A tryptophan sits in a loop of the surface we are going to study, with hydrophobic strand residues nearby and, further across, loops carrying aspartates. Our target is a CBS domain-containing protein from Actinomycetota, and our binder is an antibody Fv. Nothing here is measured: the structures are predicted, and the effect of each mutation is inferred from a model's assessment of the interface.

Here is the target: MQVRNGMSSVVLTVGPDHTLRDAARQMTNRRVGAAVVLDPDGAGPAIITERDLLLSLAAGEDPDAERVGRHLTSDVVYAAPNWSLEEAAAAMVRGQFRHLIVIDGGSVCGLLSMRDIVRCWTEDGSICDVPEGARFLRTA

And here is the starting antibody: VH: QVQLQESGPGLVAPSQSLSITCTVSGFFVEFYEVNWVRQPPGKGLEWLGMIDFAGDTYYNSALKSRLSISKDNSKSQVFLKMNSLHTDDTARYYCARASHYGMAYWGQGTTVTVSS VL: DIVLTQSPASLSASVGETVTITCRASGNIKYRLAWYQQKQGKSPQLLVYYADVLEDGVPSRFSGSGSGTQYSLKINSLQPDDFGSYYCQHLYKQTSTFGGGTKLEIK

The two are predicted to dock like this:
């Protein structure tokens, strides 16, 4: 199975200048745990997750004053759509992250979550495995 | 472990061209923005330009006519070329990976001296 | 291009003092500002990004602030390791510039 088989190709996007309340509202309305952050005025694609929102809430911050750009997930991992789904799952477990941004031809084309992998696995009956010779991430 | 390493010619004559290679490891260059920065001896940092994950390039407007940035994703390399060198181009040249409104990972830099 | 005017150009201070370095942008950069420390002979190190977010591993005595065109880096209770050069950088839109730098020296 490939990343494209499990990824969500209709991705919730927000800007870095949106408030955390707006991001939370949109994620709730779309029933997603993360949004891709796109900034036409700056850095390449990033992610904000439910965990990032929870950390801000725990710190006592005002969700109407806090901006998405201040709360980006710091260790974003990227993948191509033809990469191995099994290696993606292994990387998430090892690296303790639960989302990756899928990029094709220089554009964001999807978002893959651990939840998406579990859905593919249970519906297909597949067992996650790392095939000999296959790599999720190329070593330099 | 994210690493960047610059490799350049050291000494170059005026009016010649400069080519520097940034070799990276610990990340895939097709997914990140790589920036070039230089620092003349005893002076501040000067942004030269960058190549984004889509391969689009952007340059310091004062130097744009002399600069070219490119990359080879399969070799994990980013390239800087500067034409028509002057002695004022003597500097330490860095490549750095930009991420989320900052550049957290820098190479050690390579010194280029432009002298006859 | 947006120009960053960093001040002061040099600053002398004693261990334990609090100092502030300012960076003024020629246009609104919407928090897209980073601060770097550079020790003699070393590569720059990121301290603060998005105006006020502290990079992992940076001591909490460093803090960034500001909005619009006015930004500051504050260093509380200076330590010997804090002396060196400091630079601001904007990352607004597809181009970037650095401020002129601030050399922080022991008094």
């Amino acid at each position: 199975m490939q990343v494209r088989n499990g990824m969500s190709s209709v991705v919730l996007t927000v800007g870095p200048d949106h408030t955390l309340r707006d991001a939370a509202r949109q994620m709730t309305n779309r029933r997603v745990g993360a949004a891709v952050v796109l900034d036409p005025d700056g850095a390449g694609p990033a992610i904000i997750t439910e965990r990032d929102l929870l950390l801000s809430l725990a710190a006592g911050e005002d969700p109407d004053a806090e901006r998405v750009g201040r709360h980006l997930t710091s260790d974003v991992v990227y993948a191509a759509p033809n990469w191995s789904l099994e290696e993606a799952a292994a990387a998430m477990v090892r690296g303790q992250f639960r989302h990756l941004i899928v990029i094709d031809g220089g554009s964001v084309c999807g978002l893959l979550s651990m939840r998406d992998i579990v859905r593919c696995w249970t519906e297909d009956g597949s067992i996650c495995d790392v095939p000999e010779g296959a790599r999720f991430l190329r070593t330099a | 472990q994210v690493q960047l390493q610059e490799s350049g010619p050291g000494l170059v004559a005026p009016s010649q061209s400069l080519s520097i290679t940034c070799t990276v490891s610990g990340f895939f260059v097709e997914f990140y923005e790589v920036n070039w920065v230089r620092q003349p001896p005893g002076k501040g940092l000067e942004w030269l330009g960058m190549i984004d994950f889509a391969g689009d390039t952007y340059y310091n407007s004062a130097l744009k006519s002399r600069l070219s940035i490119s990359k080879d994703n399969s070799k994990s390399q980013v390239f800087l070329k500067m034409n028509s060198l002057h002695t004022d181009d003597t500097a330490r040249y860095y490549c750095a990976r930009a991420s989320h409104y900052g550049m957290a990972y820098w190479g050690q830099g390579t010194t280029v001296t432009v002298s006859s | 291009d947006i120009v960053l005017t960093q001040s002061p150009a040099s600053l002398s201070a004693s261990v334990g003092e609090t100092v502030t370095i300012t960076c003024r942008a020629s246009g609104n950069i919407k928090y897209r500002l980073a601060w770097y420390q550079q020790k003699q002979g070393k590569s720059p190190q990121l301290l603060v990004y998005y105006a006020d977010v502290l990079e992992d591993g940076v001591p909490s005595r460093f803090s960034g602030s500001g909005s619009g065109t006015q930004y500051s880096l504050k260093i509380n209770s200076l330590q010997p390791d804090d002396f060196g050069s400091y630079y601001c950088q904007h990352l607004y839109k597809q181009t970037s510039t650095f401020g002129g730098g601030t050399k922080l020296e022991i008094k």

Numbering runs sequentially along each chain, without an antibody scheme. I call the antibody's residues heavy or light, and the others belong to the target. Each trial is compared with the working design, the best we have at that point.

## Trial 1: Light 50 and 53

We begin in CDR-L2 with light Tyr50→Arg and Val53→Leu, and computed binding goes down sharply. Light Tyr50 normally hydrogen-bonds to the target's Asp17 and the backbone of Pro16 while resting against Gly69 and Arg70, and light Val53 also leans on Arg70. The variant has no reliable pose, so we can only infer the cause. Replacing a ring with a positive charge beside Arg70 is a plausible one, though the leucine may contribute.

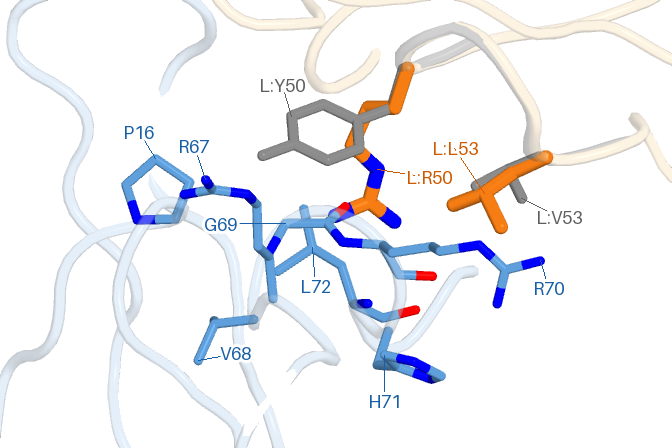
Light Tyr50→Arg and Val53→Leu are laid onto the earlier pose near the target's Pro16, Gly69 and Arg70, with old side chains gray, new ones orange and target residues blue. Each close-up shows one of several predicted models, with close polar atoms joined by dashes; only those that persist from model to model count as bonds in the text.

## Trial 2: Heavy 100

Heavy His100→Lys, in CDR-H3, is predicted to be tolerated, with no real gain. The histidine lies against the target's Ala46, Leu72 and Val76, whereas the lysine keeps only Leu72. Apparently the ring's wider packing is dispensable. We stay with the starting design.

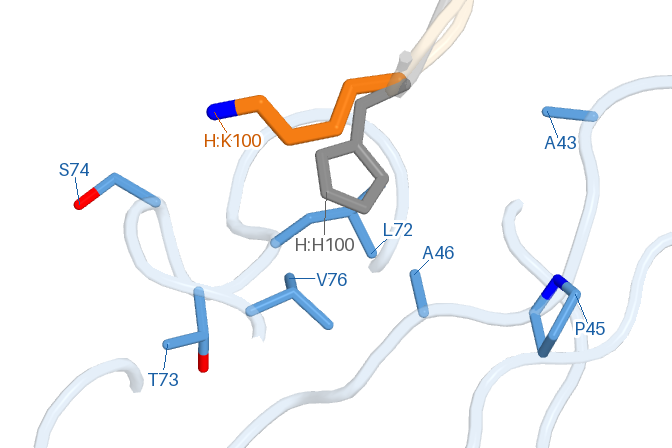
Heavy His100→Lys is shown with the target's Ala46, Leu72 and Val76.

## Trial 3: Light 52 and 93

With light Asp52→Arg and Lys93→His, the antibody is far less likely to bind, by the model. Light Asp52 forms a salt bridge with the target's Arg70, and light Lys93 holds Asp41 through both its charge and its backbone. No trustworthy pose emerges for the variant. Setting arginine against arginine could be repulsive, and a mostly neutral histidine is a poorer partner for aspartate, but we cannot separate these effects.

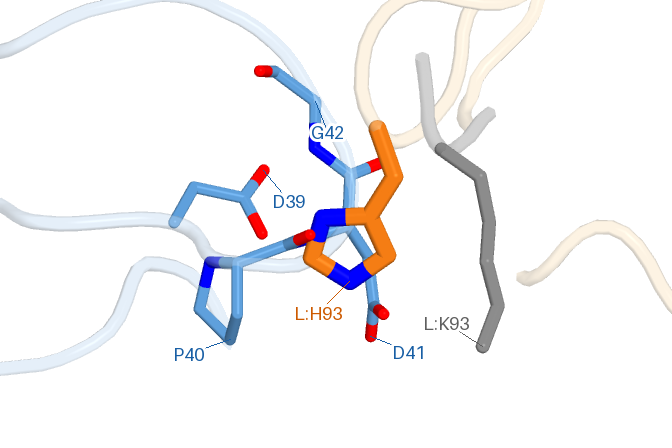
Light Lys93→His is laid onto the earlier pose beside the target's loop from Asp39 to Gly42.

## Trial 4: Heavy 28

Heavy Phe28→Tyr leaves computed binding about where it is. Either ring packs against the target's Trp83, so the added hydroxyl seems to matter little. Elsewhere, heavy His100 loses touch with Val76. We keep the phenylalanine.

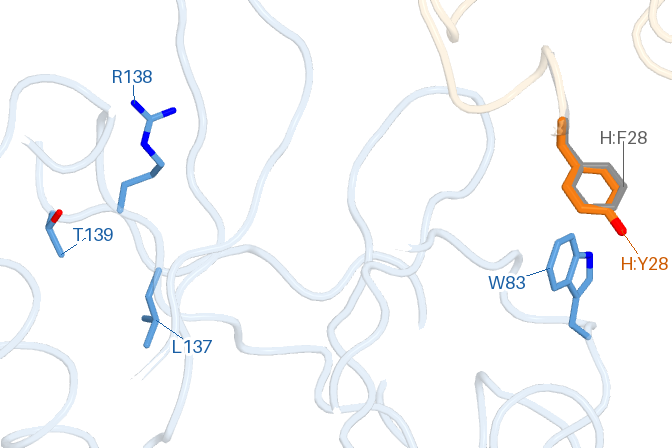
Heavy Phe28→Tyr appears next to the target's Trp83.

## Trial 5: Heavy 100, light 30 and 94

Now heavy His100→Lys returns alongside light Lys30→Arg and Gln94→Lys, and the combination is expected to enhance affinity. Light Lys30 pairs only with the target's Asp41, but arginine, with its broad charged head, reaches Asp17 as well. Light 94 goes from grazing Pro40 to hydrogen-bonding with the backbone of Gly42, although light Lys93 gives up its salt bridge to Asp41.

Heavy Lys100 again rests on Leu72. Since that mutation makes little difference alone, the light chain changes probably matter, individually or in combination. All three enter the working design.

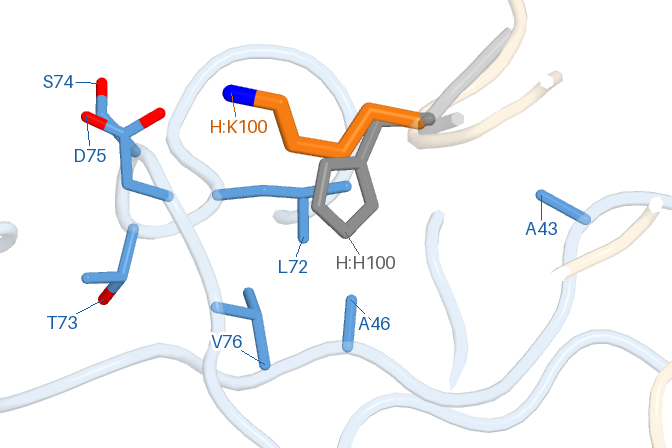
Heavy His100→Lys is drawn among the target's Ala43, Leu72, Ser74 and Val76.

## Trial 6: Heavy 28 and 101

Heavy Phe28→Met with Tyr101→Lys is predicted to be severely damaging. In the working design, heavy Phe28 meets the target's Trp83, while heavy Tyr101 nestles among Pro16, Asp39, Ala43 and Leu72 and hydrogen-bonds to Asp39. The model cannot place the variant with confidence. You might expect lysine to suit an aspartate, but a thin chain probably cannot fill the tyrosine's space. Remember, though, that both rings go at once.

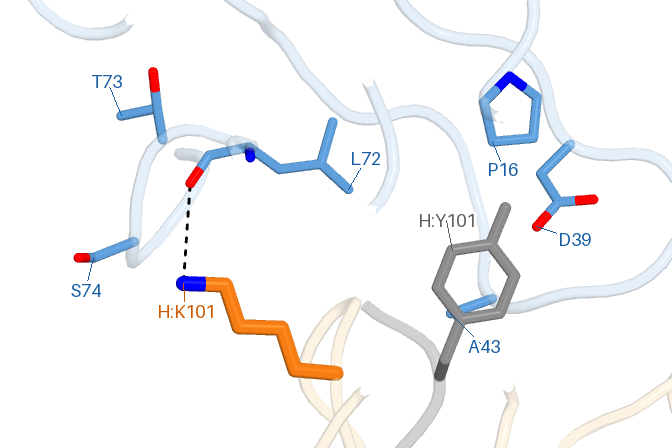
Heavy Tyr101→Lys is shown with the target's Pro16, Asp39, Ala43 and Leu72.

## Trial 7: Heavy 28 and 32

Next come heavy Phe28→Ser and Tyr32→Arg, which are expected to reduce affinity. The arginine preserves the tyrosine's hydrogen bond to the target's Val76 backbone and its packing on Tyr78. The serine, however, makes no lasting contact, leaving Trp83 without that aromatic partner.

Heavy Phe31 also slips off Ala80 and Trp83, and heavy Glu33 loses its bond to the Gly44 backbone. A new bond from heavy Lys100 to Ser74 does not appear to compensate. Lost packing around the tryptophan is my reading, though neither mutation is tested alone.

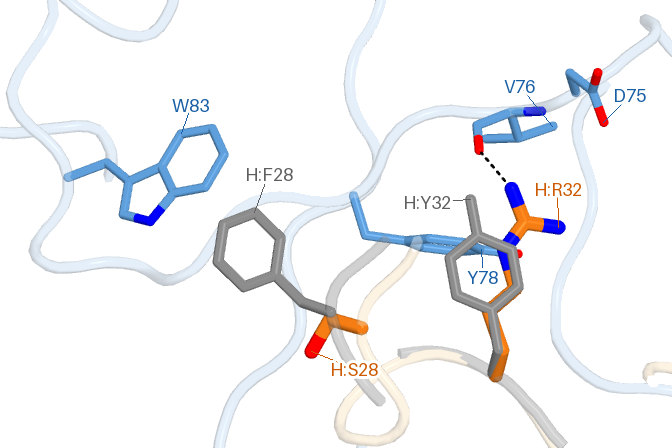
Heavy Phe28→Ser and Tyr32→Arg are drawn with the target's Val76, Tyr78 and Trp83.

## Trial 8: Light 92

After light Tyr92→Ala, the antibody is about as likely to bind as before, by the model. The tyrosine packs on the target's Asp41, while alanine only brushes Asp41 and Gly42. Light Lys93 picks up Pro40, and light Lys94 loses its bond to Gly42. So an aromatic ring at an interface can be expendable. The working design stays unchanged.

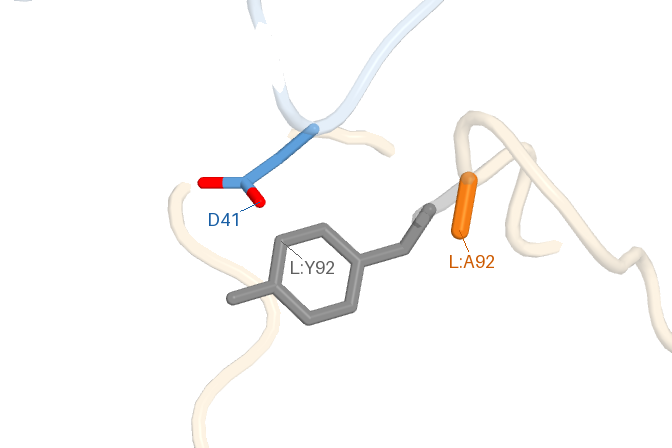
Light Tyr92→Ala appears beside the target's Asp41.

## Trial 9: Heavy 33 and light 52

Pair heavy Glu33→Phe with light Asp52→Ser, and computed binding goes up. Heavy 33 trades a hydrogen bond to the target's Gly44 backbone for packing on Ala43 and Gly44, small residues that let a flat ring come close. Light 52 still engages Arg70, now through a neutral hydrogen bond.

The neighbours rearrange too. Heavy Lys100 gains a backbone-to-backbone bond with Ala43, and light Leu91 settles onto Gly42 and Ala43. Meanwhile heavy Tyr101 leaves Ala43, and light Tyr92 and Lys93 lose contacts with Asp41. A better fit around this loop may explain the gain, as may shedding negative charge near an acidic surface. We carry both mutations forward without crediting either alone.

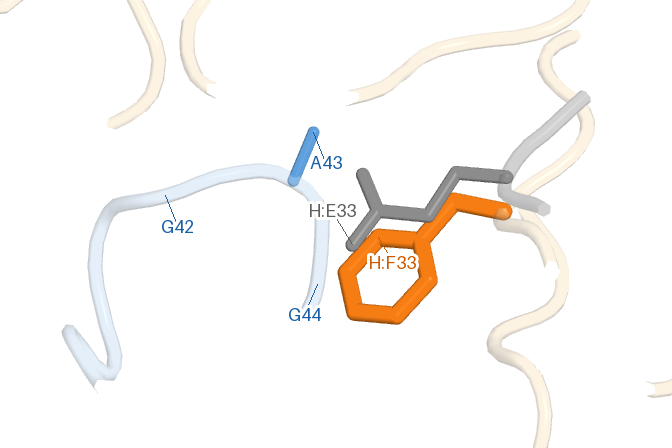
Heavy Glu33→Phe is shown with the target's Gly42, Ala43 and Gly44.

## Trial 10: Heavy 31 and 33, light 50

Together, heavy Phe31→Val, heavy Phe33→Gln and light Tyr50→Asp are expected to reduce affinity drastically. Heavy Phe31 normally spans the target's Tyr78, Ala79, Ala80, Trp83 and Ile103, heavy Phe33 covers Ala43 and Gly44, and light Tyr50 reaches from Pro16 and Asp17 to Arg70. Without these rings, no dependable pose is found. Lost packing is a likely cause, and the new aspartate may also repel Asp17.

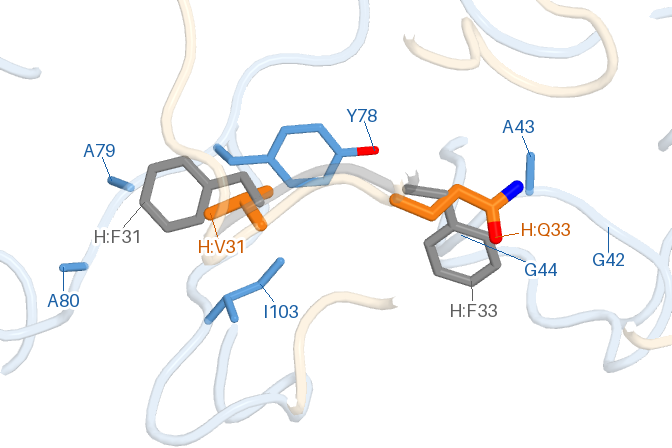
Heavy Phe31→Val and Phe33→Gln are laid onto the earlier pose near the target's Ala43, Gly44, Tyr78 and Ile103.

## Trial 11: Heavy 31 and light 53

Computed binding falls steeply with heavy Phe31→Leu and light Val53→Glu. Leucine is hydrophobic, yet of the whole patch under the phenylalanine it keeps only the target's Tyr78. The glutamate retains valine's packing on Arg70 and adds a salt bridge. Elsewhere, light Tyr92 regains Asp41 and heavy Ala54 leaves Gly106. The contacts point toward heavy 31 as the costly change, although a penalty from the glutamate cannot be excluded.

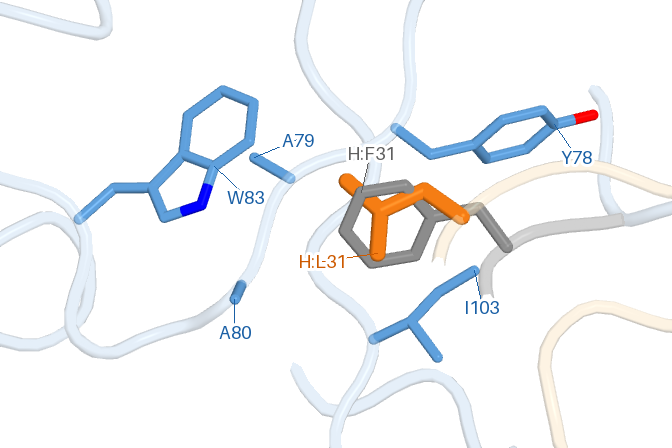
Heavy Phe31→Leu is drawn with the target's Tyr78, Ala79, Ala80, Trp83 and Ile103.

## Trial 12: Heavy 53

Heavy Phe53→Leu, in CDR-H2, is predicted to be advantageous. The phenylalanine touches the target's Pro45 and Gly106. Leucine keeps both and also reaches Ile103, although heavy Ala54 loses Gly106. This is a lone mutation, so we can give it the credit, and the branched shape probably fits this spot better than a flat ring. It joins the working design.

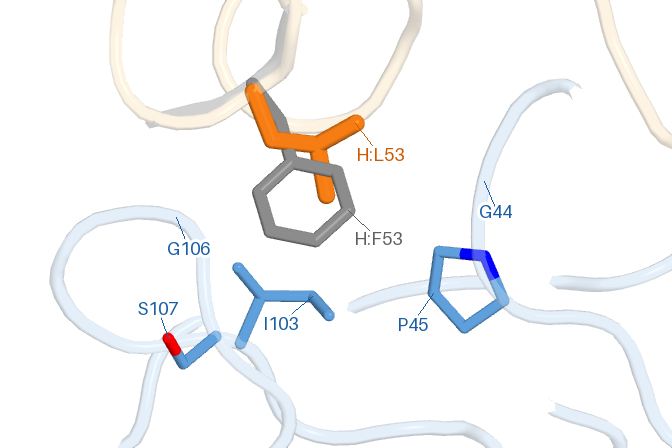
Heavy Phe53→Leu appears with the target's Pro45, Ile103 and Gly106.

## Trial 13: Heavy 53 and 101

Heavy Leu53→Asn plus Tyr101→Leu makes the antibody much less likely to bind, by the model. Asparagine stays on the target's Gly106 and hydrogen-bonds to its backbone, but abandons Pro45 and Ile103. At heavy 101, leucine holds only Leu72, giving up Pro16, Gly42 and the hydrogen-bonded Asp39. On Ala43, heavy Ala98 takes over from light Leu91. Both mutations shed packing, so both may contribute.

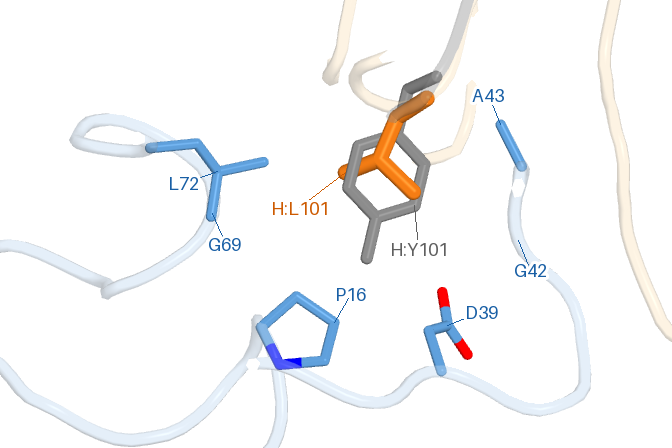
Heavy Tyr101→Leu is shown with the target's Pro16, Asp39, Gly42 and Leu72.

## Trial 14: Light 50 and 93

For light Tyr50→Leu with Lys93→Gly, the prediction is heavy damage to binding. Glycine preserves the backbone hydrogen bond to the target's Asp41. Leucine keeps only Gly69, losing the tyrosine's packing on Pro16 and Arg70 and its bond to Asp17.

Light Tyr31 finds Asp17, but light Arg32 loses its salt bridge there, and heavy Lys100 releases the Ser74 backbone. Even the end of a like-charge encounter between light Asp56 and the target's Asp75 brings no rescue. The missing tyrosine is the likelier cause, though glycine could also loosen its loop.

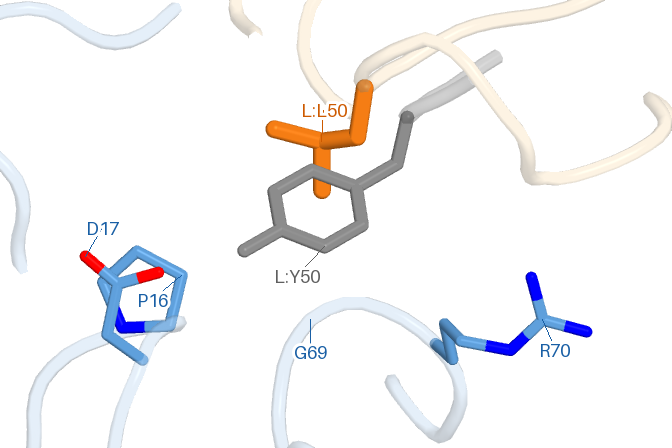
Light Tyr50→Leu is drawn with the target's Pro16, Asp17, Gly69 and Arg70.

## Trial 15: Heavy 99

Heavy Ser99→Glu is predicted to be tolerated, with essentially no change. Serine and glutamate alike only skim the target's Ala43, so the added charge seems to have little to act on. We retain the serine.

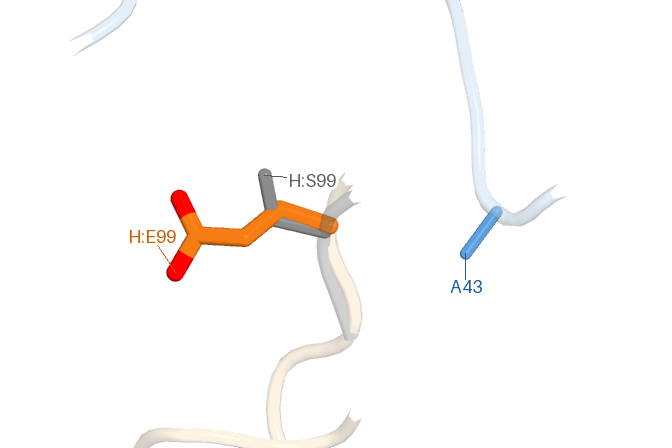
Heavy Ser99→Glu appears near the target's Ala43.

## The design and its target

The best design overall is the one from trial 12: VH: QVQLQESGPGLVAPSQSLSITCTVSGFFVEFYFVNWVRQPPGKGLEWLGMIDLAGDTYYNSALKSRLSISKDNSKSQVFLKMNSLHTDDTARYYCARASKYGMAYWGQGTTVTVSS VL: DIVLTQSPASLSASVGETVTITCRASGNIRYRLAWYQQKQGKSPQLLVYYASVLEDGVPSRFSGSGSGTQYSLKINSLQPDDFGSYYCQHLYKKTSTFGGGTKLEIK

It carries heavy Glu33→Phe, Phe53→Leu and His100→Lys, with light Lys30→Arg, Asp52→Ser and Gln94→Lys. Its modelled interface is confident, and by the model it is far more likely to bind than our starting antibody.

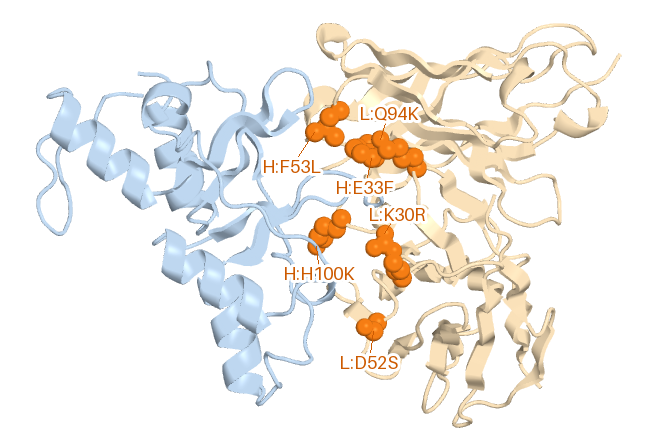
The whole final complex is shown with the target pale blue, the binder pale orange and the side chains that differ from the start as orange spheres.

So what does this target want? The predictions favor phenylalanine at heavy 31 across the patch of Tyr78, Trp83 and Ile103, with another aromatic at heavy 28. They favor tyrosines at heavy 101 and light 50, where a ring packs while its hydroxyl can reach the target's Asp39 or Asp17. That evidence comes from combined mutations, but every variant replacing heavy 31, heavy 101 or light 50 fares far worse.

Around these, the predictions favor leucine at heavy 53 against Pro45 and Ile103, and, as a pair, phenylalanine at heavy 33 over Ala43 and Gly44 with serine at light 52 beside Arg70. Arginines at light 30 and 32 suit the target's aspartates, while heavy 99, heavy 100 and light 92 allow some freedom. The predictions argue against placing positive charges next to Arg70, shrinking the main aromatic side chains, or counting on a new salt bridge or hydrogen bond to make up for lost packing.